Substitutions in a nanobody against a poppy ubiquitin-like domain

The target was a ubiquitin-like domain-containing protein from Papaver, of which the sequence used may represent a single domain.

Target sequence: MSGNPGEATEHAGFISLKIKSNDGIEVFFWTKRNIKLLKLMIAYCDRKELDINTIVFLMDGTAIKAEQTPDELQLEDGDEIDAFEQQI

Starting nanobody (VHH): QVQLVESGGGSVQAGGSLRLSCAASGQTSDIFVVGWFRQAPGKEREGVAALRVPNGSTYYADSVKGRFTVSLDNAKNTVYLQMNSLKPEDTALYYCAASSVGVARNLDAKDYEYWGQGTQVTVSA

Predicted starting complex, target first:
């Protein structure tokens, strides 16, 4: 751990978020706190070659909406997001 | 949104040097990583070098390590690729790319959202 808790991280203005799918594989992302989570969702789906319209992203069991930001959800460095394929 | 414009390409004999520039404009404060990629005719685009903007960390493909250096000039919103000891196999169209979302790996084109038009580098024997 760095020597100053509460100080800016090495990626100032960005937080690290973990996305975990049902296969147990975790992927780490850095994203800005004030941009829409849509960018993270697109990056995840592009990397995994998934159709974004078939994926639901959850934080503590609650669906995350694409227009929300990390600041609005009070996400913190190291927070986990679950990604699930939507069943219709 | 972010626009990227490469420059500095050209023709050089083997053993020579070139410096490529990538000028960024638009919402450049959102950029997490800038990468250099190259594509020779008939081949897949491959990662060459990358720089993470917040902390300045750099990453290189094995084929260019020790010969190429990526650097950032924040005042000019410009990333450079210094290419030394050039070889004919370095001949390619070189692209600058950037992403506002970071991932652990740095040289995979799928992880980049903004792309320049490319600048040609030709190295003759």

The site spanned target strand residues, including Phe14 and Val27 to Lys32, and a helix bearing Lys39, Leu40, Ala43 and Arg47. It offered aromatic surface, backbone available for hydrogen bonding and several positive charges. The nanobody approached with all three complementarity-determining regions (CDRs), and its residues are numbered sequentially rather than by an antibody scheme.

All structures and binding outcomes here were computational estimates, and none was measured. Each mutant was made from, and compared with, the best design so far, called the incumbent.

1. The mutant p.Asp30Glu + p.Arg52Asn + p.Ser100Arg was far less likely to bind, by the model, than the starting design. Binder Asp30 (CDR1) had formed a salt bridge with target Lys32, Arg52 (CDR2) had rested on target Trp30, and Ser100 (CDR3) had grazed target Lys39. Arginine near that lysine may have been repelled, but no reliable pose emerged to show it.

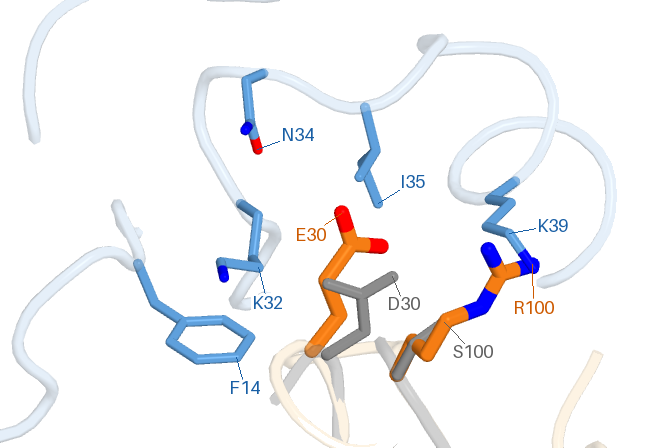
Substitutions p.Asp30Glu + p.Ser100Arg, laid onto the earlier pose near target Lys32 and Lys39, with old side chains gray, new ones orange and target residues blue. Throughout, dashed lines are the polar contacts of just the one model drawn; the text goes by what most predictions agree on, which may be fewer bonds.

2. Within CDR3, p.Ser100Gly + p.Gly102Tyr + p.Arg105Lys also made binding much less likely in the model. Binder Gly102 had hydrogen-bonded to target Trp30, backbone to backbone, an approach that a tyrosine ring might obstruct. Lysine at 105 preserved a positive charge that had lain near target Arg47. The mutant could not be placed confidently, and the causes remained entangled.

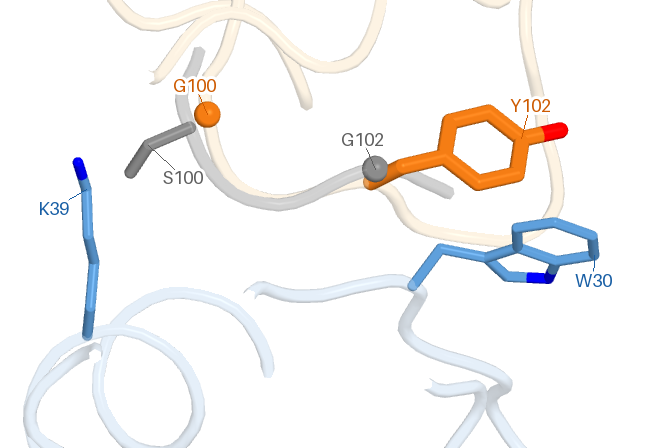
Substitutions p.Ser100Gly + p.Gly102Tyr, with target Trp30 and Lys39.

3. With p.Gly102Leu alone, the predicted likelihood of binding fell sharply. No dependable pose remained in which to find the backbone bond to target Trp30. Glycine fits tight spaces and adopts backbone angles that other residues resist, and either property could have mattered here.

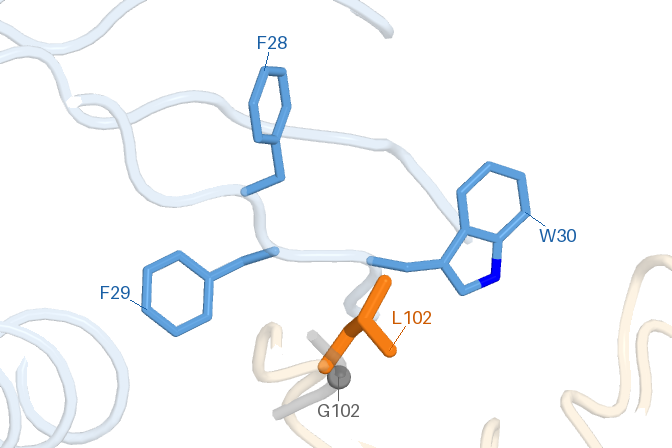
Substitution p.Gly102Leu, with target Phe28, Phe29 and Trp30.

4. The model rated p.Arg52Leu + p.Val101Leu + p.Asp111Ser far less likely to bind, leaving the starting design as incumbent. Binder Arg52 had contacted target Trp30, while in CDR3 Val101 had nestled against target Phe29, Lys39 and Leu40, and Asp111 had paired with target Arg47. Serine could not supply that charge, and leucine may have fitted poorly at 101, though the pose was too uncertain to tell.

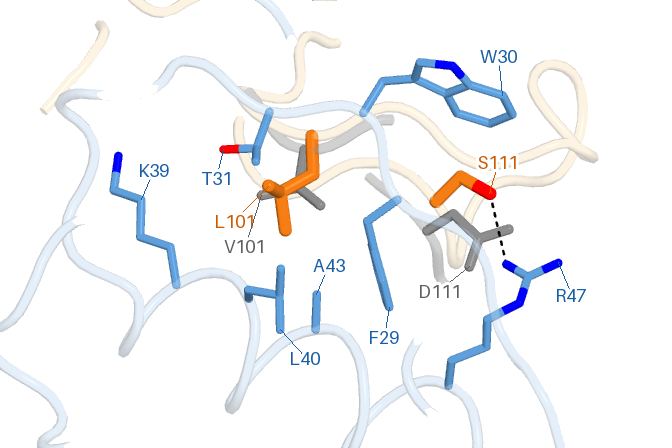
Substitutions p.Val101Leu + p.Asp111Ser, with target Phe29, Lys39, Leu40 and Arg47.

5. In CDR1, p.Phe32Ala was more likely to bind, by the model, and became the incumbent. The phenylalanine had lain against target His11, Phe14 and Trp30; alanine kept the Phe14 contact and made a backbone hydrogen bond to Trp30. Binder Val33 and Pro54 now reached Trp30, and binder Ser100 gained a backbone hydrogen bond to target Thr31. Binder Asp30 lost its salt bridge, but Arg105 no longer sat close to the like charge of target Arg47. Removing the ring apparently let the loops settle more favorably.

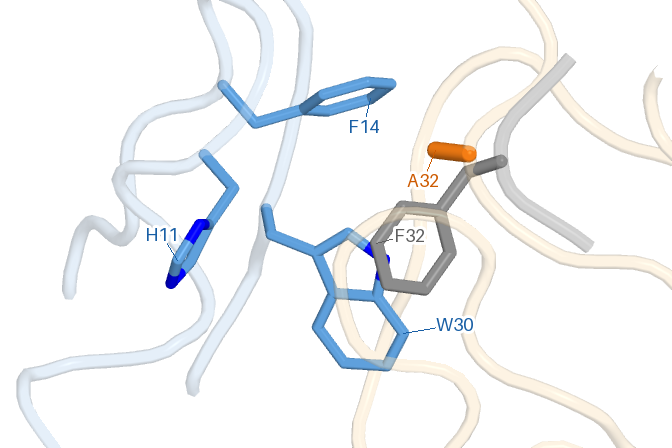
Substitution p.Phe32Ala, with target His11, Phe14 and Trp30.

6. Predicted binding became more likely with p.Asp30Tyr + p.Val103Phe + p.Asn106Ser, which was carried forward. Binder Tyr30 extended the aspartate's contact with target Ile35 to Lys32 and Asn34. In CDR3, Phe103 added target Val27 and Ala43 to the valine's partners, Phe29 and Arg47, while position 106 stayed peripheral. Broader nonpolar coverage was a plausible explanation, although no substitution was tested alone.

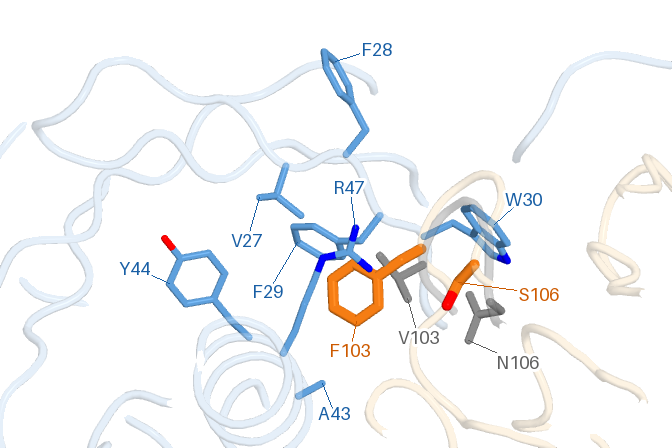
Substitutions p.Val103Phe + p.Asn106Ser, with target Val27, Phe29, Ala43 and Arg47.

7. For p.Gly56Thr + p.Val101Asn + p.Tyr114Lys, the model made binding far less likely and found no convincing pose. Binder Gly56 (CDR2) had lacked a steady contact. Asparagine at 101 brought a polar amide where valine had met target Phe29, Leu40 and Ala43, and lysine at 114 (CDR3) brought positive charge near target Lys39. Either could have been costly.

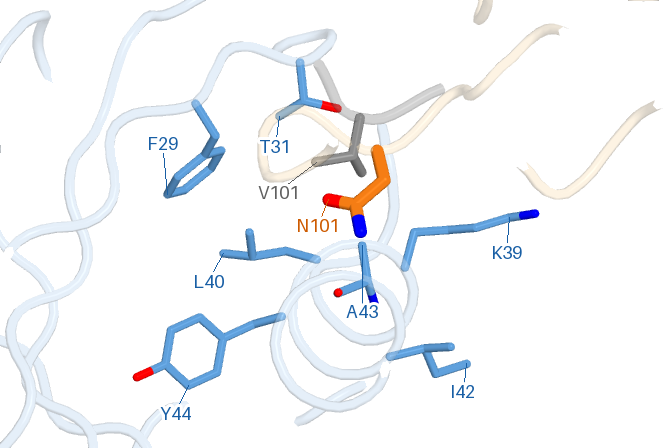
Substitution p.Val101Asn, laid onto the earlier pose near target Phe29, Leu40 and Ala43.

8. The CDR2 substitution p.Asn55Gly was much less likely to bind, by the model. The asparagine had only brushed the target's N-terminal segment, and glycine made no lasting contact. Elsewhere, binder Val33 lost target Trp30 while new backbone hydrogen bonds appeared. These contacts did not explain so large a drop; added loop flexibility was one possibility.

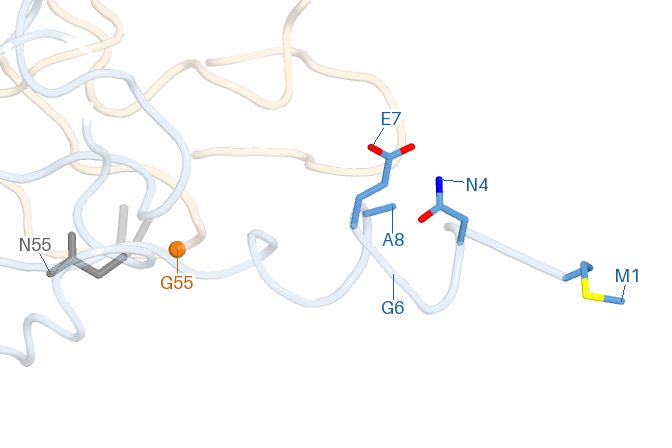
Substitution p.Asn55Gly, with target Met1, Asn4, Gly6, Glu7 and Ala8.

9. Modelled binding became far less likely with p.Gly102Glu. The glutamate retained the backbone bond to target Trp30 and even lay against that residue, but binder Ala32 lost its hydrogen bond to Trp30 and Val33 lost its contact. As with leucine, the result suggested that a side chain was poorly accommodated here, even when the backbone bond survived.

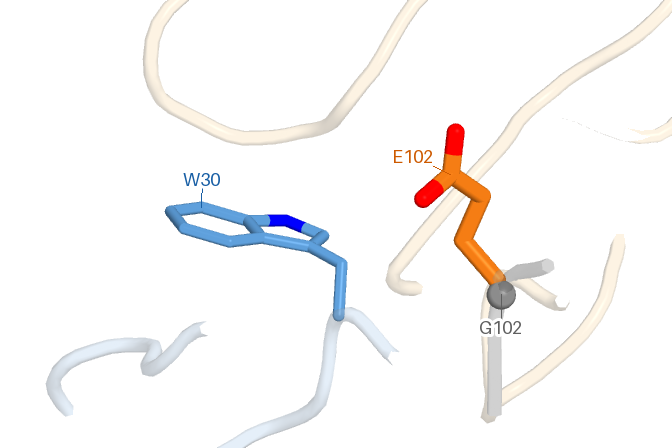
Substitution p.Gly102Glu, with target Trp30.

10. Against the incumbent, p.Pro54Ser + p.Phe103Val + p.Asp111Ser was predicted to be much less likely to bind. Binder Ser54 (CDR2) kept target Phe14 but lost Trp30, Val103 gave up target Val27 and Ala43, and Ser111 only skimmed target Arg47, without a salt bridge. Nonpolar coverage and charge pairing shrank together, so their costs could not be separated.

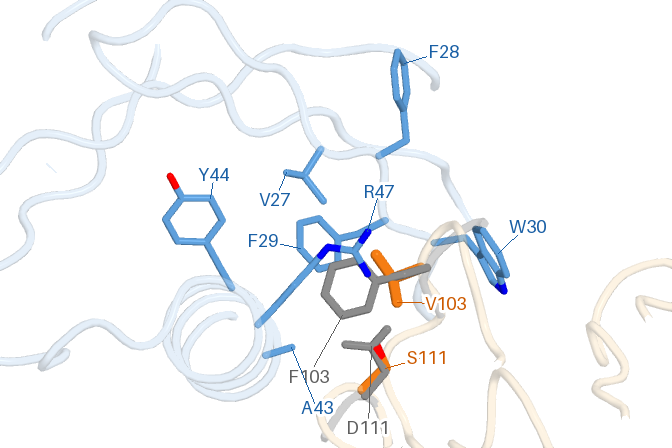
Substitutions p.Phe103Val + p.Asp111Ser, with target Val27, Phe29, Ala43 and Arg47.

11. The combination p.Tyr30Glu + p.Val101Ile + p.Asp111Leu was far less likely to bind, by the model. Binder Glu30 held only target Ile35, forming no salt bridge with target Lys32. Binder Ile101 kept the valine's contacts and added target Thr31, while Leu111 touched target Asp46 and Arg47 without pairing charges. The added contacts apparently did not offset the losses.

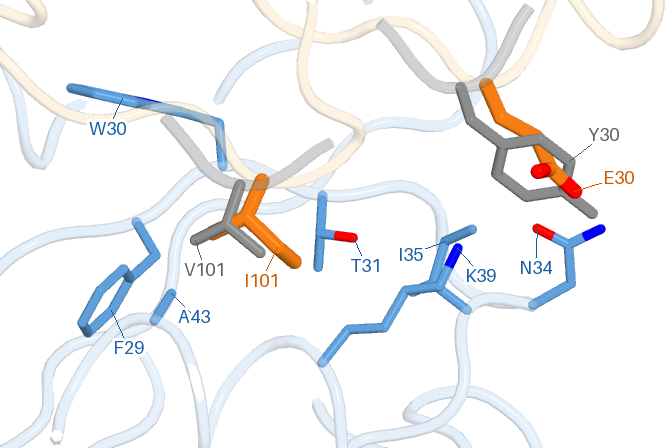
Substitutions p.Tyr30Glu + p.Val101Ile, with target Phe29, Thr31, Asn34 and Ile35.

12. The model found p.Arg52Tyr + p.Phe103Trp + p.Arg105Asp more likely to bind, and it replaced the incumbent. Binder Trp103 kept the phenylalanine's partners and also reached target Ile19, Leu40 and Tyr44, bridging strands and helix. Neighboring Ala104 gained a backbone-to-backbone hydrogen bond with target Phe28. Binder Tyr52 stayed on target Trp30 but lost the arginine's hydrogen bond to Ser16, and neither residue at 105 (CDR3) made steady contact. The larger indole seemed a likely contributor, though it was not isolated.

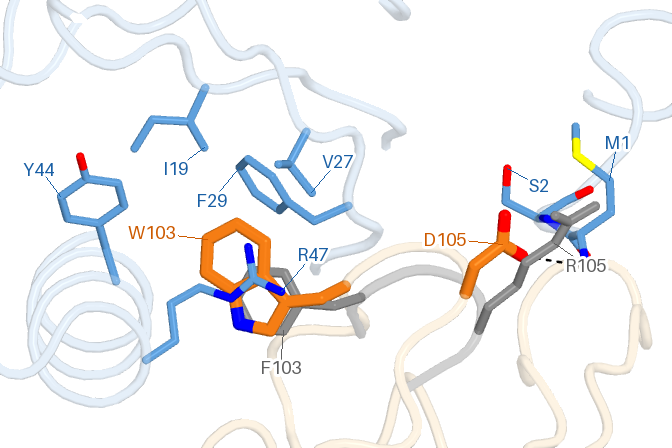
Substitutions p.Phe103Trp + p.Arg105Asp, with target Ile19, Val27, Phe29, Tyr44 and Arg47.

13. With p.Tyr52Phe + p.Pro54Leu + p.Ser100Thr, binding was much less likely in the model. Binder Phe52 still met target Trp30, Leu54 lost target His11 but kept Phe14 and Trp30, and Thr100 preserved the backbone bond to target Thr31 while adding Ile35. Such modest shifts did not account for the decline, although losing proline's rigidity may have contributed.

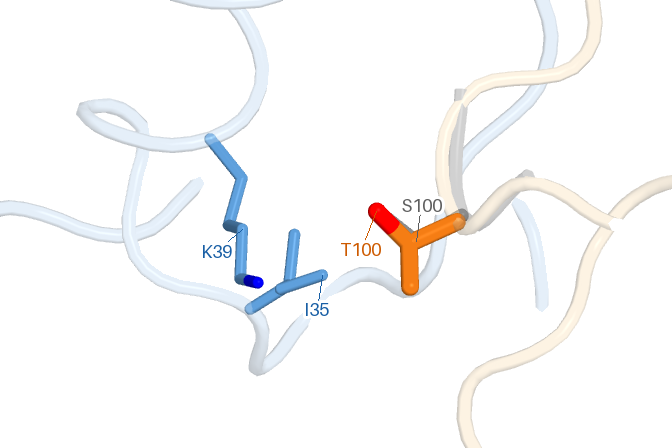
Substitution p.Ser100Thr, with target Ile35 and Lys39.

14. On its own, p.Gly102Tyr was far less likely to bind, by the model. Where glycine had bonded to the backbone of target Trp30, tyrosine yielded no trustworthy pose. Aromatic, aliphatic and acidic replacements had now each fared badly alone, supporting a need for glycine's size or conformational freedom.

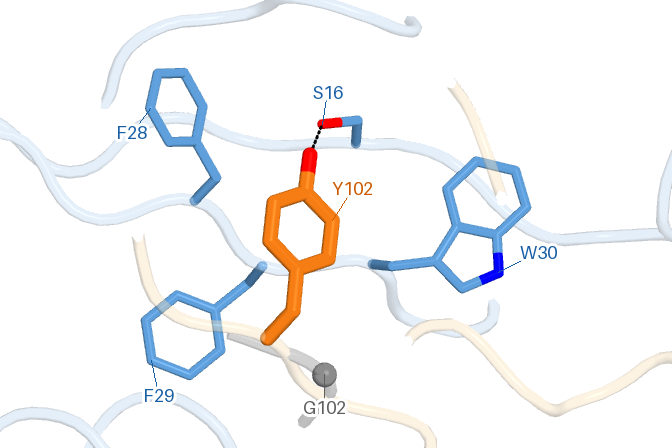
Substitution p.Gly102Tyr, with target Ser16, Phe28, Phe29 and Trp30.

15. The predicted chance of binding dropped steeply for p.Ala32Lys + p.Tyr59Trp + p.Ser106Asn, and its pose was unresolved. Binder Tyr59 (CDR2) and Ser106 had made no steady contact, whereas Ala32 had sat against target Phe14 and Trp30. A long, charged side chain there was the main suspect, consistent with the earlier preference for alanine over phenylalanine.

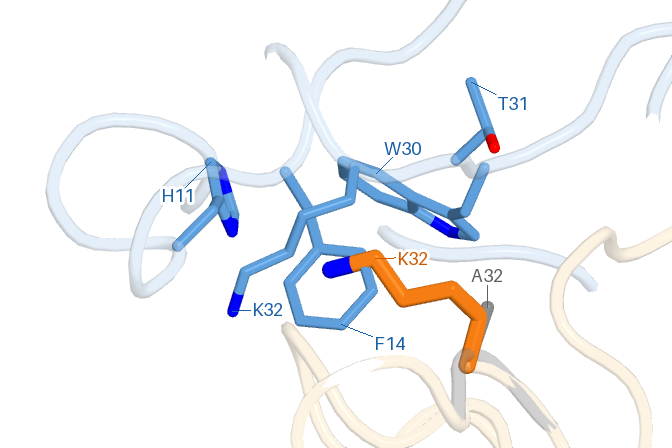
Substitution p.Ala32Lys, laid onto the earlier pose near target His11, Phe14 and Trp30.

16. By the model, p.Asp111Phe was much less likely to bind. The ring still lay against target Arg47, but the salt bridge disappeared. Binder Ala32 also lost target Trp30, Ser100 its bond to target Thr31, and Trp103 its contact with target Ile19. This single substitution suggested that nonpolar contact could not replace the negative charge, in keeping with the serine and leucine mutants.

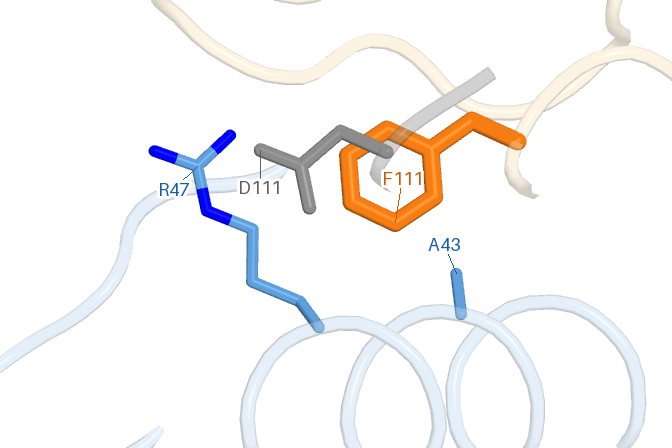
Substitution p.Asp111Phe, with target Ala43 and Arg47.

17. The mutant p.Ser100Leu + p.Gly102Arg + p.Glu113Tyr was far less likely to bind in the model, with no secure pose. In CDR3, binder Ser100 and Gly102 had made backbone hydrogen bonds to target Thr31 and Trp30, and Glu113 a salt bridge with target Lys39. Added bulk and lost charge pairing could both have contributed.

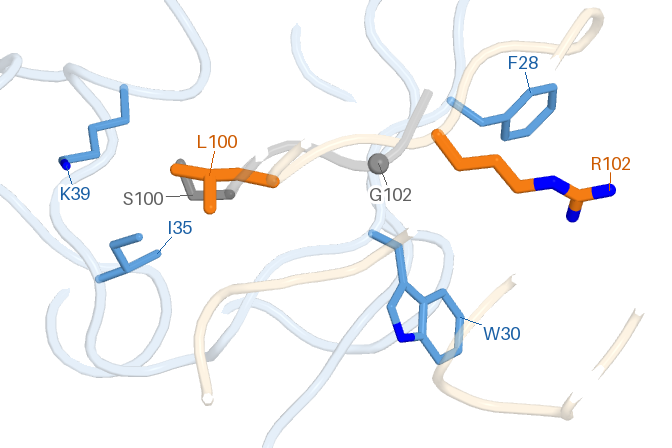
Substitutions p.Ser100Leu + p.Gly102Arg, with target Phe28, Trp30, Ile35 and Lys39.

The best design was mutant 12, carrying p.Asp30Tyr + p.Phe32Ala + p.Arg52Tyr + p.Val103Trp + p.Arg105Asp + p.Asn106Ser relative to the start. By the model, it was far more likely to bind than the starting nanobody, and its interface was predicted with confidence.

Final sequence: QVQLVESGGGSVQAGGSLRLSCAASGQTSYIAVVGWFRQAPGKEREGVAALYVPNGSTYYADSVKGRFTVSLDNAKNTVYLQMNSLKPEDTALYYCAASSVGWADSLDAKDYEYWGQGTQVTVSA

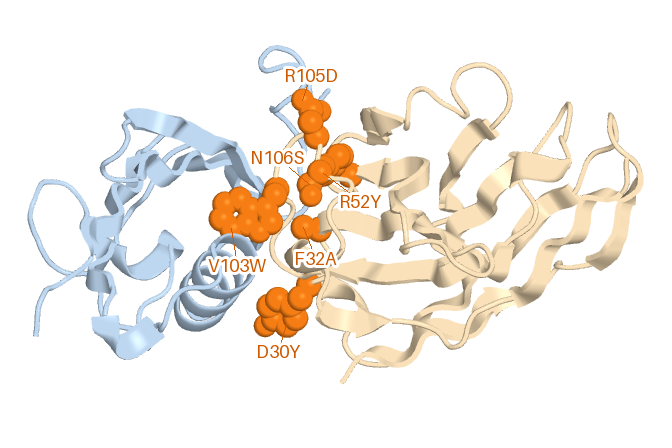
The final complex, with the target pale blue, the binder pale orange and side chains that differ from the start as orange spheres.

The predictions favored a CDR3 lying along the target strand, with backbone hydrogen bonds from binder positions 100, 102 and 104 to target Thr31, Trp30 and Phe28. Glycine was preferred at 102. Beside it, Val101 and a large aromatic at 103 covered the nonpolar surface between strands and helix, although those choices were tested only in combinations.

Around target Phe14 and Trp30, the model favored a small residue at binder position 32, accompanied by Tyr52, Pro54 and Asn55, with binder Tyr30 covering target Lys32 and Ile35. Charges were matched by binder Asp111 with target Arg47, Glu113 with target Lys39, and Lys110 with target Glu49; only the first was probed alone. The changes to avoid, according to the predictions, were any side chain at 102, bulk at 32, glycine at 55 and loss of the negative charge at 111.